The target was a cation transporter from Bacteroidota.

Target sequence: MILQATPSEVSLDEVKSKLLDLSEIMKFHDLHVWSLDGNYNVMSVHVRLKQDYKLSEVSDLKEKIRYRLHEESIEHVTIEIGGKDGGCSYGKSKI

Starting minibinder sequence: PSNEELMEIAIEIAKRSEEIIEIAEKRGDKEILEQAIPTKETANMIIKEAIEYADEGVEIDEEFVRLLYRGVERLERMLEERQ

Predicted structure:
């Protein structure tokens, strides 16, 4: 059980559902939602993808995630992407 | 500002967040810990991305880095006011 206080306007269940609805995402971990500077809700998450995507495809995916989570009152999402085998595409087309 | 300048700010955020964490742990201040820990982790994620993708020209989000910085300043004020 994660003991972090999630801002009351954020539905953690909806956030997790919107992440897993994306076909590129295998799973996520280390998800944190908190408030910066008053009412500014932010999130960080580590995401494992189903395959090794190009840098441009990862960039598009990150923007898609940010857009979908903005609907859940999250103003910014910081995303660390791991490959299917955990970072083996590192330093070339990885994020 | 350049990615290098923004990365230096992120490093400062991580350092100051760690100091906040140490104080908050000593006091048992869970509210501050729940904000400072992910703030430090996020700053480190920004630094890591900037280093790893320097050749690809990935730009650090200045607006977000400055927002994180203001978050650190707010947490420091909370620590001072609660003591």
């Amino acid at each position: 059980m994660i003991l972090q206080a999630t801002p009351s306007e954020v539905s953690l269940d909806e956030v997790k559902s919107k992440l897993l609805d994306l076909s590129e995402i295998m799973k996520f971990h280390d998800l944190h939602v908190w408030s910066l500077d008053g009412n500014y809700n932010v999130m960080s998450v580590h995401v494992r993808l189903k395959q090794d995507y190009k840098l441009s495809e990862v960039s598009d995916l990150k923007e898609k995630i940010r857009y979908r989570l903005h609907e859940e009152s999250i103003e910014h999402v910081t995303i660390e992407i791991g490959g299917k085998d955990g970072g083996c595409s590192y330093g070339k087309s990885k994020i | 500002p350049s990615n290098e300048e923004l990365m230096e700010i992120a490093i400062e955020i991580a350092k100051r967040s760690e100091e906040i964490i140490e104080i908050a742990e000593k006091r048992g201040d869970k509210e501050i810990l729940e904000q400072a820990i992910p703030t430090k982790e996020t700053a480190n994620m920004i630094i890591k991305e900037a280093i790893e993708y320097a050749d690809e020209g990935v730009e650090i989000d200045e607006e977000f880095v400055r927002l994180l910085y203001r978050g650190v300043e707010r947490l420091e004020r909370m620590l001072e006011e609660r003591q």

All structures and outcomes below were computed rather than measured, and real binding may differ.

The first design carried E41H, E49Q and D61L. In the starting binder, Glu41 hydrogen-bonded to target His32, Glu49 formed a salt bridge with target Lys62, and Asp61 grazed target His76. Computed binding went down sharply, and the starting design remained the running best. No reliable complex emerged, so the loss could not be traced to any one substitution.

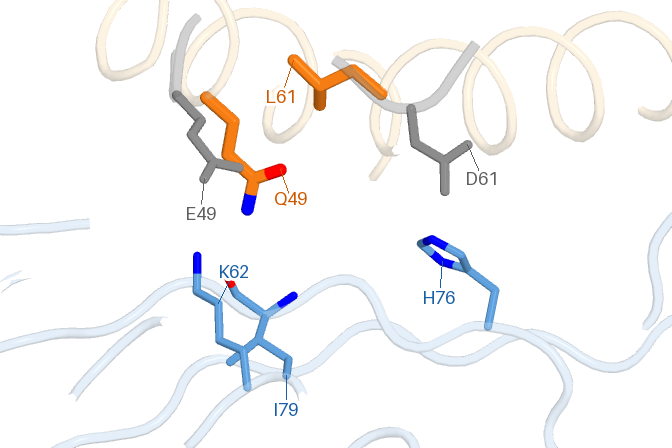
E49Q and D61L on the earlier pose near target Lys62, His76 and Ile79, with old side chains gray, new ones orange and target residues blue. The close-ups each come from a single predicted structure, whose polar contacts are dashed; only those that persist from model to model count as bonds in the text.

The second design paired E49Q, at the salt bridge to target Lys62, with L67M, where the leucine lay against target Leu36 and Tyr40. It was a better predicted binder and became the running best. Gln49 hydrogen-bonded to target Glu80 and the Ile79 backbone, while Met67 kept the leucine's partners. A neutral amide probably suited the neighborhood of Glu80 better than a carboxylate, although Met67 may also have contributed.

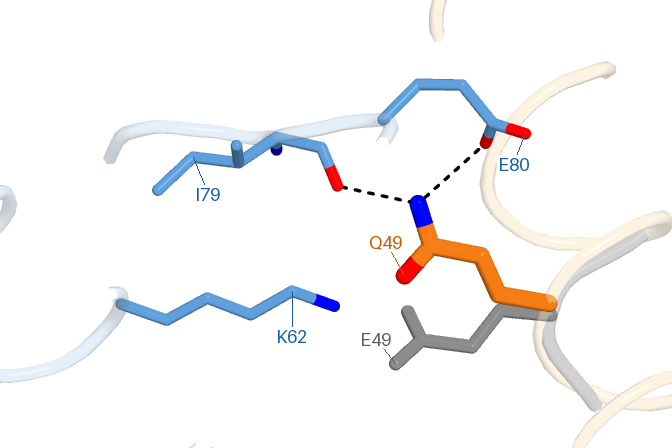
E49Q with target Lys62, Ile79 and Glu80.

Next came E34Q and E41P. Binder Glu34 had touched target Leu3, Gln4 and Ala5, and Glu41 had bonded to target His32 while lying near the like-charged Asp30. Computed binding was essentially unchanged, and neither substitution was kept. Gln34 retained only Ala5 and Pro41 just brushed His32, but binder Thr42 gained a hydrogen bond to target Ser44. Gains and losses may have cancelled, and neither glutamate appeared essential.

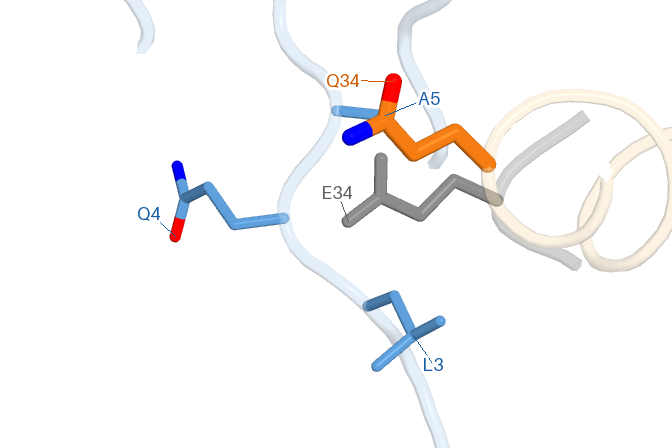
E34Q with target Leu3, Gln4 and Ala5.

E41A and Q49K replaced the binder's hydrogen-bonding partners for target His32 and for target Ile79 and Glu80, respectively. The result was a much poorer predicted binder and was set aside. The chains took up no dependable arrangement. One possibility was that Lys49 brought a positive charge too close to target Lys62.

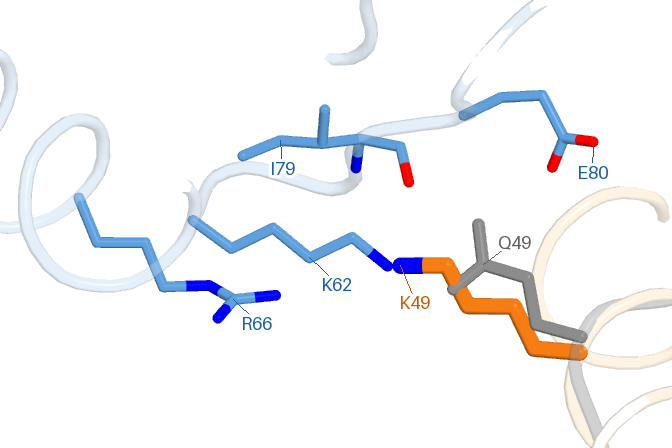
Q49K on the earlier pose, with target Lys62, Arg66, Ile79 and Glu80.

The fifth design combined E41L, at the contact with target His32, and F64Y, whose original ring rested on target Val42 and His76. Computed binding went far down, and both were dropped. The binder could not be placed with confidence. The added hydroxyl may have fitted badly beside Val42, but the effect of Leu41 was not separable.

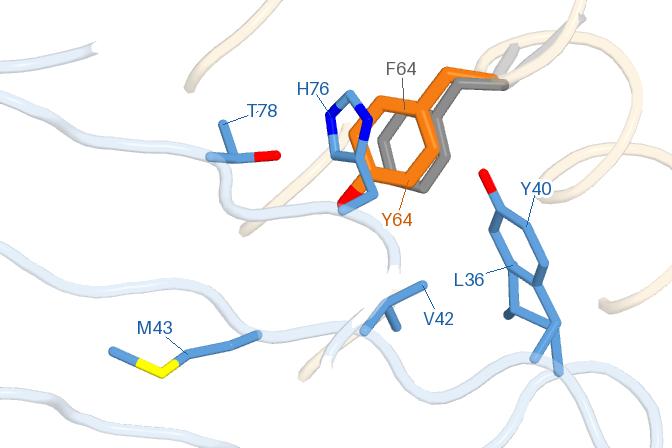
F64Y on the earlier pose, with target Leu36, Tyr40, Val42 and His76.

K48E and D61N followed. Binder Lys48 had formed a salt bridge with target Glu80, and Asp61 had leaned on target His76. This design was a far poorer predicted binder than the running best. Asn61 still met His76, whereas Glu48 now faced Glu80 with the same charge, and binder Glu52 lost a salt bridge to target Lys84. Turning an attraction into a repulsion was the likeliest cause.

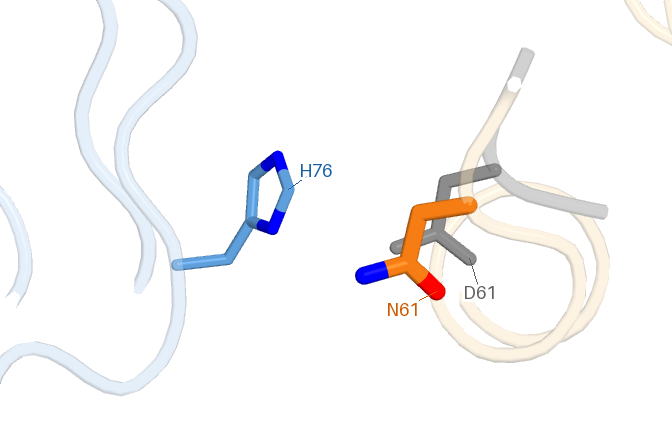
D61N with target His76.

The seventh design introduced M45P and E52R. Binder Met45 had spanned target Ser44, Thr78, Ile79 and Glu80, while Glu52 had paired with target Lys84 close to Glu80. Computed binding went down steeply, leaving the running best in place. No convincing pose was found. Proline lacks both methionine's reach and a backbone amide hydrogen, so it plausibly removed central packing and distorted the binder's second helix.

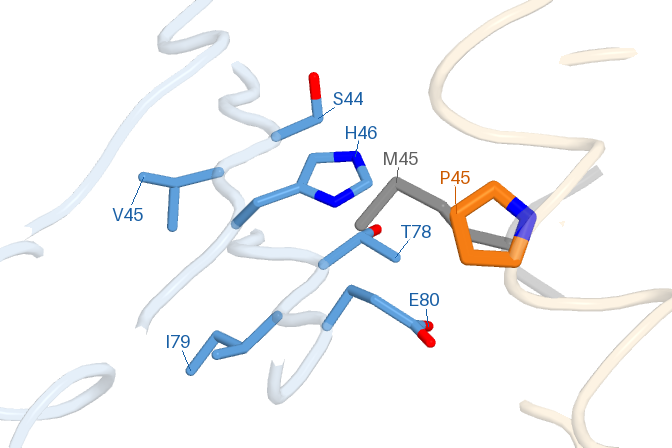
M45P on the earlier pose, with target Ser44, Thr78, Ile79 and Glu80.

K48R, E52K and E56Y were tested together. Binder Lys48 had paired with target Glu80, Glu52 had sat near both Glu80 and Lys84, and Glu56 had touched target Leu55. Computed binding went up, and all were carried into the new running best. Arg48 preserved the Glu80 salt bridge, Lys52 formed one with target Asp85, and Tyr56 lay against target Leu55 and Tyr90. Less negative charge beside an acidic patch and an aromatic ring on the leucine were both plausible benefits, though neither was isolated.

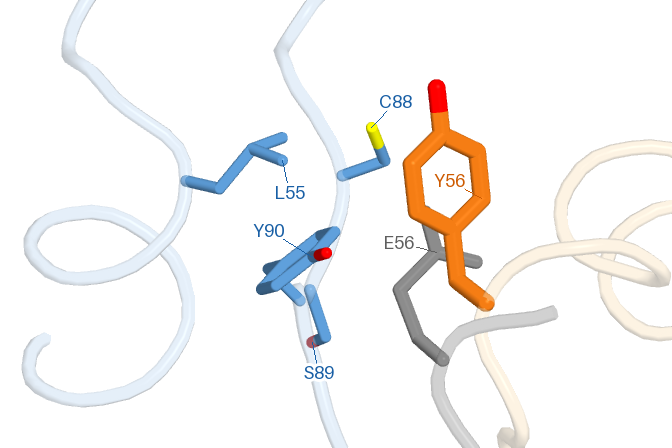
E56Y with target Leu55, Cys88, Ser89 and Tyr90.

In the ninth design, T39I replaced a threonine hydrogen-bonded to target Trp34, and D61W replaced a loop aspartate touching target Lys94. The pair made a much poorer predicted binder and was discarded. The complex was too uncertain to interpret. Isoleucine could not have kept the hydrogen bond, and tryptophan may have been too bulky for the loop.

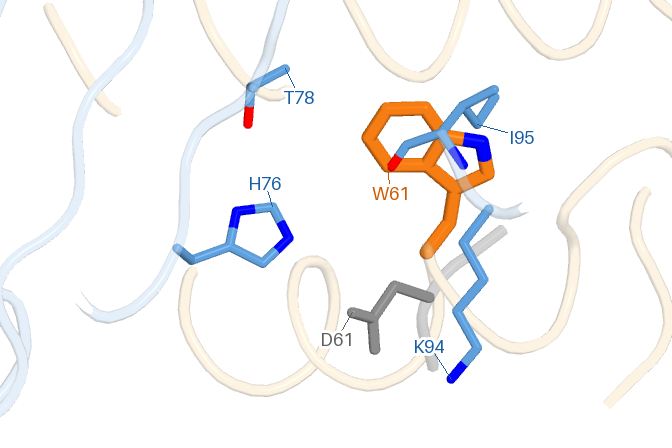
D61W on the earlier pose, with target His76, Thr78, Lys94 and Ile95.

M45F, Y56A and V58Y came next. Binder Met45 had covered target Ser44, His46 and Thr78 through Glu80, Tyr56 had met target Leu55 and Tyr90, and Val58 had met target Ile95. Computed binding went down, and none was retained. The binder shifted, Phe45 reached only Thr78 and Glu80, and neither Ala56 nor Tyr58 held a lasting contact. The rigid ring probably followed the target's strands less well than methionine, while the binder's loop lost its hydrophobic footing.

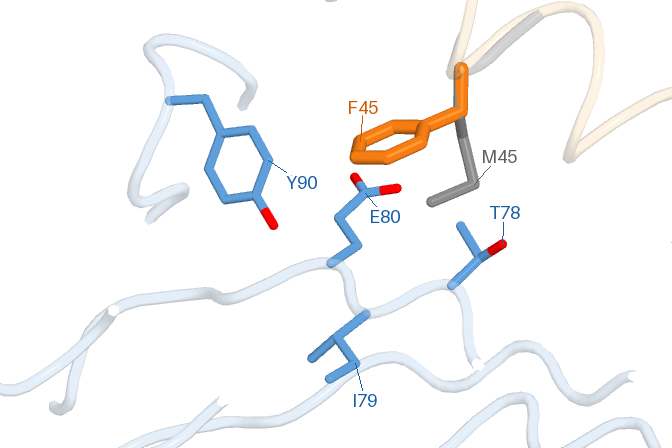
M45F with the old binder laid onto the new pose, showing target Thr78, Ile79, Glu80 and Tyr90.

The eleventh design contained Q49R, Y56N and L68F. In the running best, Gln49 bonded to target Lys62 and the Ile79 backbone, Tyr56 contacted target Leu55 and Tyr90, and Leu68 contacted target Leu36. It proved a far poorer predicted binder and was not kept. Its placement was unresolved. As with Q49K, a positive residue near target Lys62 was suspect, but the other substitutions could equally have been responsible.

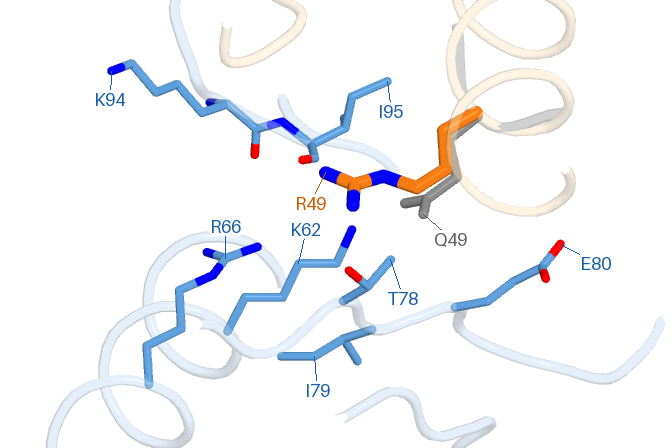
Q49R on the earlier pose, with target Lys62, Arg66, Ile79 and Glu80.

E34N and E41A were then combined. By this point binder Glu34 rested on target Ala5, and Glu41 had no stable partner. Computed binding went up, making this the running best. Asn34 only skimmed the target's N-terminus, but Ala41 settled against target His32. Binder Thr42 gained contact with target Trp34 and a hydrogen bond to Ser44, and binder Gln35 bonded to the target's Ser35 backbone, although Met45 lost some packing. The small alanine may have let the helix sit closer. Its presence here also suggested that Q49K had caused the fourth design's loss, though the backgrounds differed.

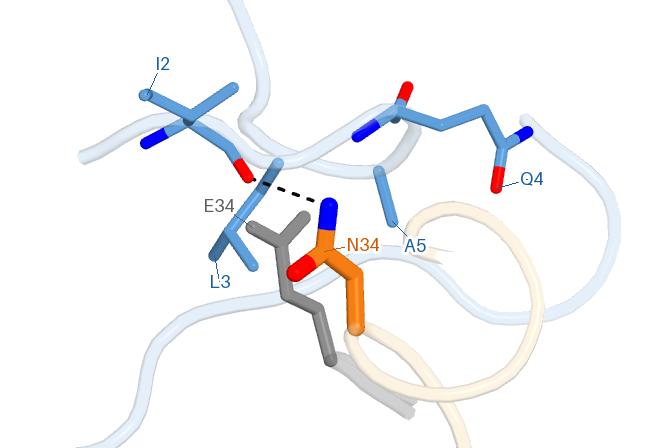
E34N with target Ile2, Leu3, Gln4 and Ala5.

The thirteenth design made A50W and Y56L, where the alanine had brushed target Ile95 and the tyrosine had covered target Leu55. It was a poorer predicted binder, so both were left behind. Trp50 made no more of Ile95 than alanine had, and Leu56 did not stay in touch with the target. Hydrophobicity alone seemed insufficient at binder position 56, where the longer ring may have reached Leu55 more easily.

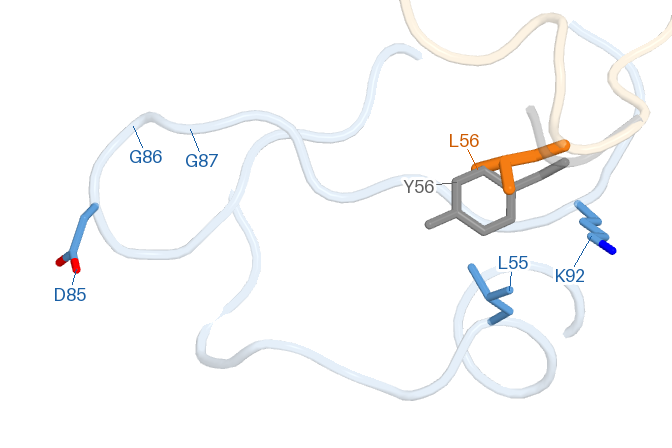
Y56L with target Leu55, Asp85 and Lys92.

A10L, A41E and E59K changed a binder residue away from the interface, the alanine against target His32, and a glutamate salt-bridged to target Lys92. Computed binding went down, and the running best stood. Leu10 made no lasting contact, Glu41 lay near the like-charged target Glu80, and Lys59 lost the salt bridge while keeping a backbone bond to target Ile95. Binder Thr42 also lost target Ser44. Either charge change could have accounted for the decline.

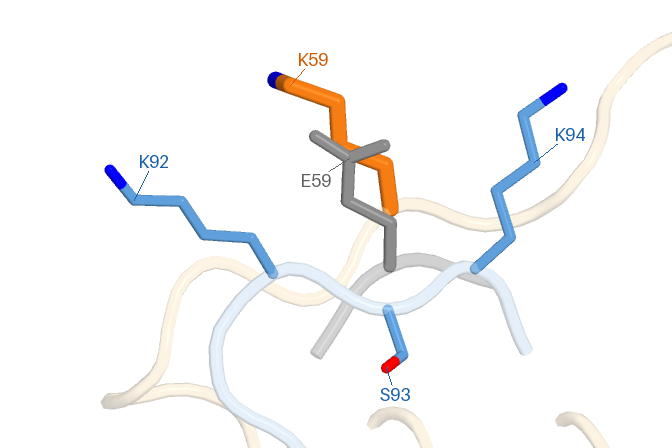
E59K with target Lys92, Ser93 and Lys94.

The fifteenth design introduced M45E, Y53E and L68D. Binder Met45 had contacted target Asp30, Ser44, Val45 and Glu80, Tyr53 had contacted target Leu55 and Asp85, and Leu68 had grazed target Trp34. A much poorer predicted binder resulted and was dropped. No trustworthy pose remained. Exchanging hydrophobic side chains for carboxylates probably cost packing and added repulsion from the target's acidic residues.

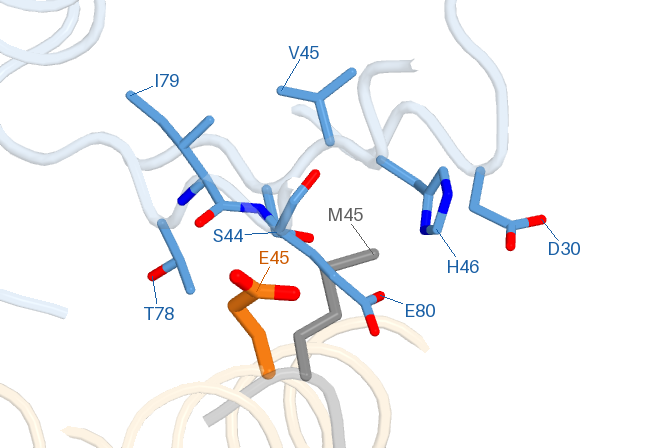
M45E on the earlier pose, with target Asp30, Ser44, Val45 and Glu80.

Y53I and I60V replaced the tyrosine lying on target Leu55 and Asp85 and an isoleucine in light contact with target Ile95. Computed binding went down, and neither was adopted. The binder moved, both new residues lacked steady partners, and binder Val58 lost target Ile95. The smaller side chains were probably unable to support this end of the interface.

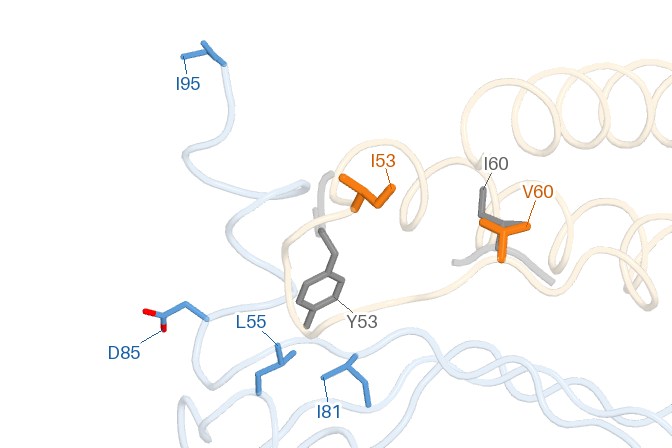
Y53I and I60V with target Leu55, Ile81, Asp85 and Ile95.

The seventeenth design carried K52R and F64L. Binder Lys52 had hydrogen-bonded to the backbone of target Ile81 and Gly83, and Phe64 had rested on target Val42 and His76. Despite the conservative chemistry, it was a far poorer predicted binder and was not retained. Arg52 kept only the Ile81 bond, Leu64 traded Val42 for target Thr78, and binder Thr42 lost target Trp34. These modest changes did not fully explain the size of the drop.

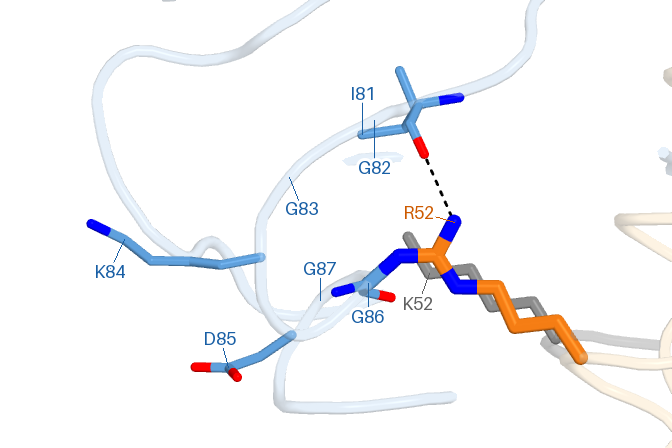
K52R with target Ile81, Gly83, Lys84 and Asp85.

N34Y and T42S were tested alongside F64L. Binder Asn34 had skimmed target Ile2 through Gln4, Thr42 had nestled among target Trp34, Ser44 and Thr78, and Phe64 had covered target Val42 and His76. Computed binding again went far down, with no change to the running best. The binder found no secure position. Loss of the threonine methyl group or the phenylalanine ring may have loosened the packing, though Tyr34 could not be excluded.

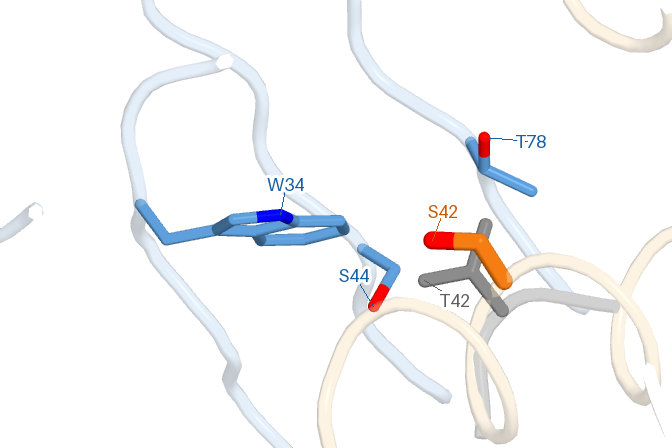
T42S on the earlier pose, with target Trp34, Ser44 and Thr78.

A41G, G57A and F64H altered the alanine on target His32, a loop glycine without a regular partner, and the phenylalanine on target Val42 and His76. This was a much poorer predicted binder and was set aside. No well-defined complex formed. Glycine may have weakened the helix, and histidine offered a smaller, more polar ring. Every design that replaced binder Phe64 had fared badly, although always with other substitutions present.

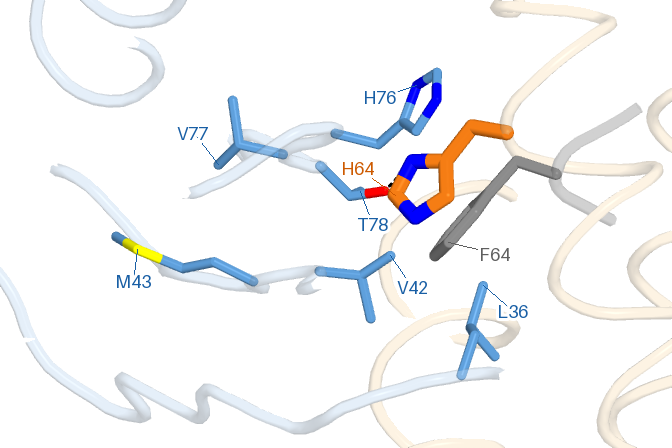
F64H with target Leu36, Val42, His76 and Thr78.

The best design overall was the twelfth, a far better predicted binder than the start, with a confidently modelled interface. It carried E34N, E41A, K48R, E49Q, E52K, E56Y and L67M.

Its sequence was: PSNEELMEIAIEIAKRSEEIIEIAEKRGDKEILNQAIPTKATANMIIRQAIKYADYGVEIDEEFVRMLYRGVERLERMLEERQ

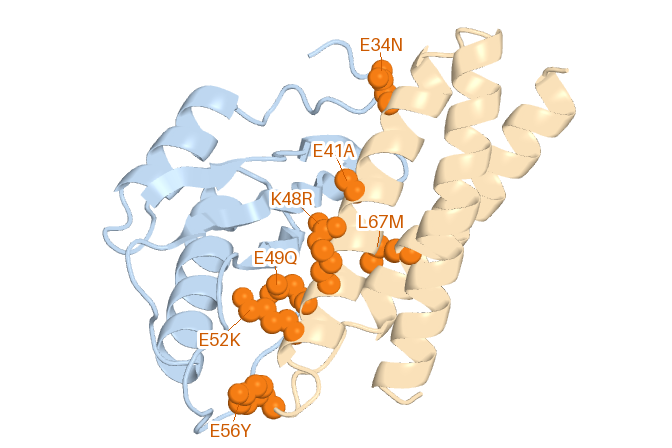
The final complex, with the target pale blue, the binder pale orange and side chains that differ from the start as orange spheres.

The predictions favored a binder whose second helix lay closely across the target's strands, with Pro38 and a small Ala41 against target His32, Thr42 between target Trp34 and Ser44, and a flexible, hydrophobic Met45 reaching Ser44 and Glu80. Around target Glu80 and the neighboring backbone, they favored positive side chains at binder positions 48 and 52 and a neutral amide at 49. Beyond the helix's center, the preferred arrangement placed Tyr53 and Tyr56 on target Leu55, Val58 on target Ile95 and an acidic Glu59 beside target Lys92. The third helix supplied Phe64 for target Val42 and His76, and Met67 for target Leu36 and Tyr40.

The predictions disfavored acidic residues facing target Glu80, positive charge at binder position 49, loss of the rings at 53 and 56, and the tested replacements of Met45 and Phe64. Because substitutions were always made in groups, each of these preferences remained an inference.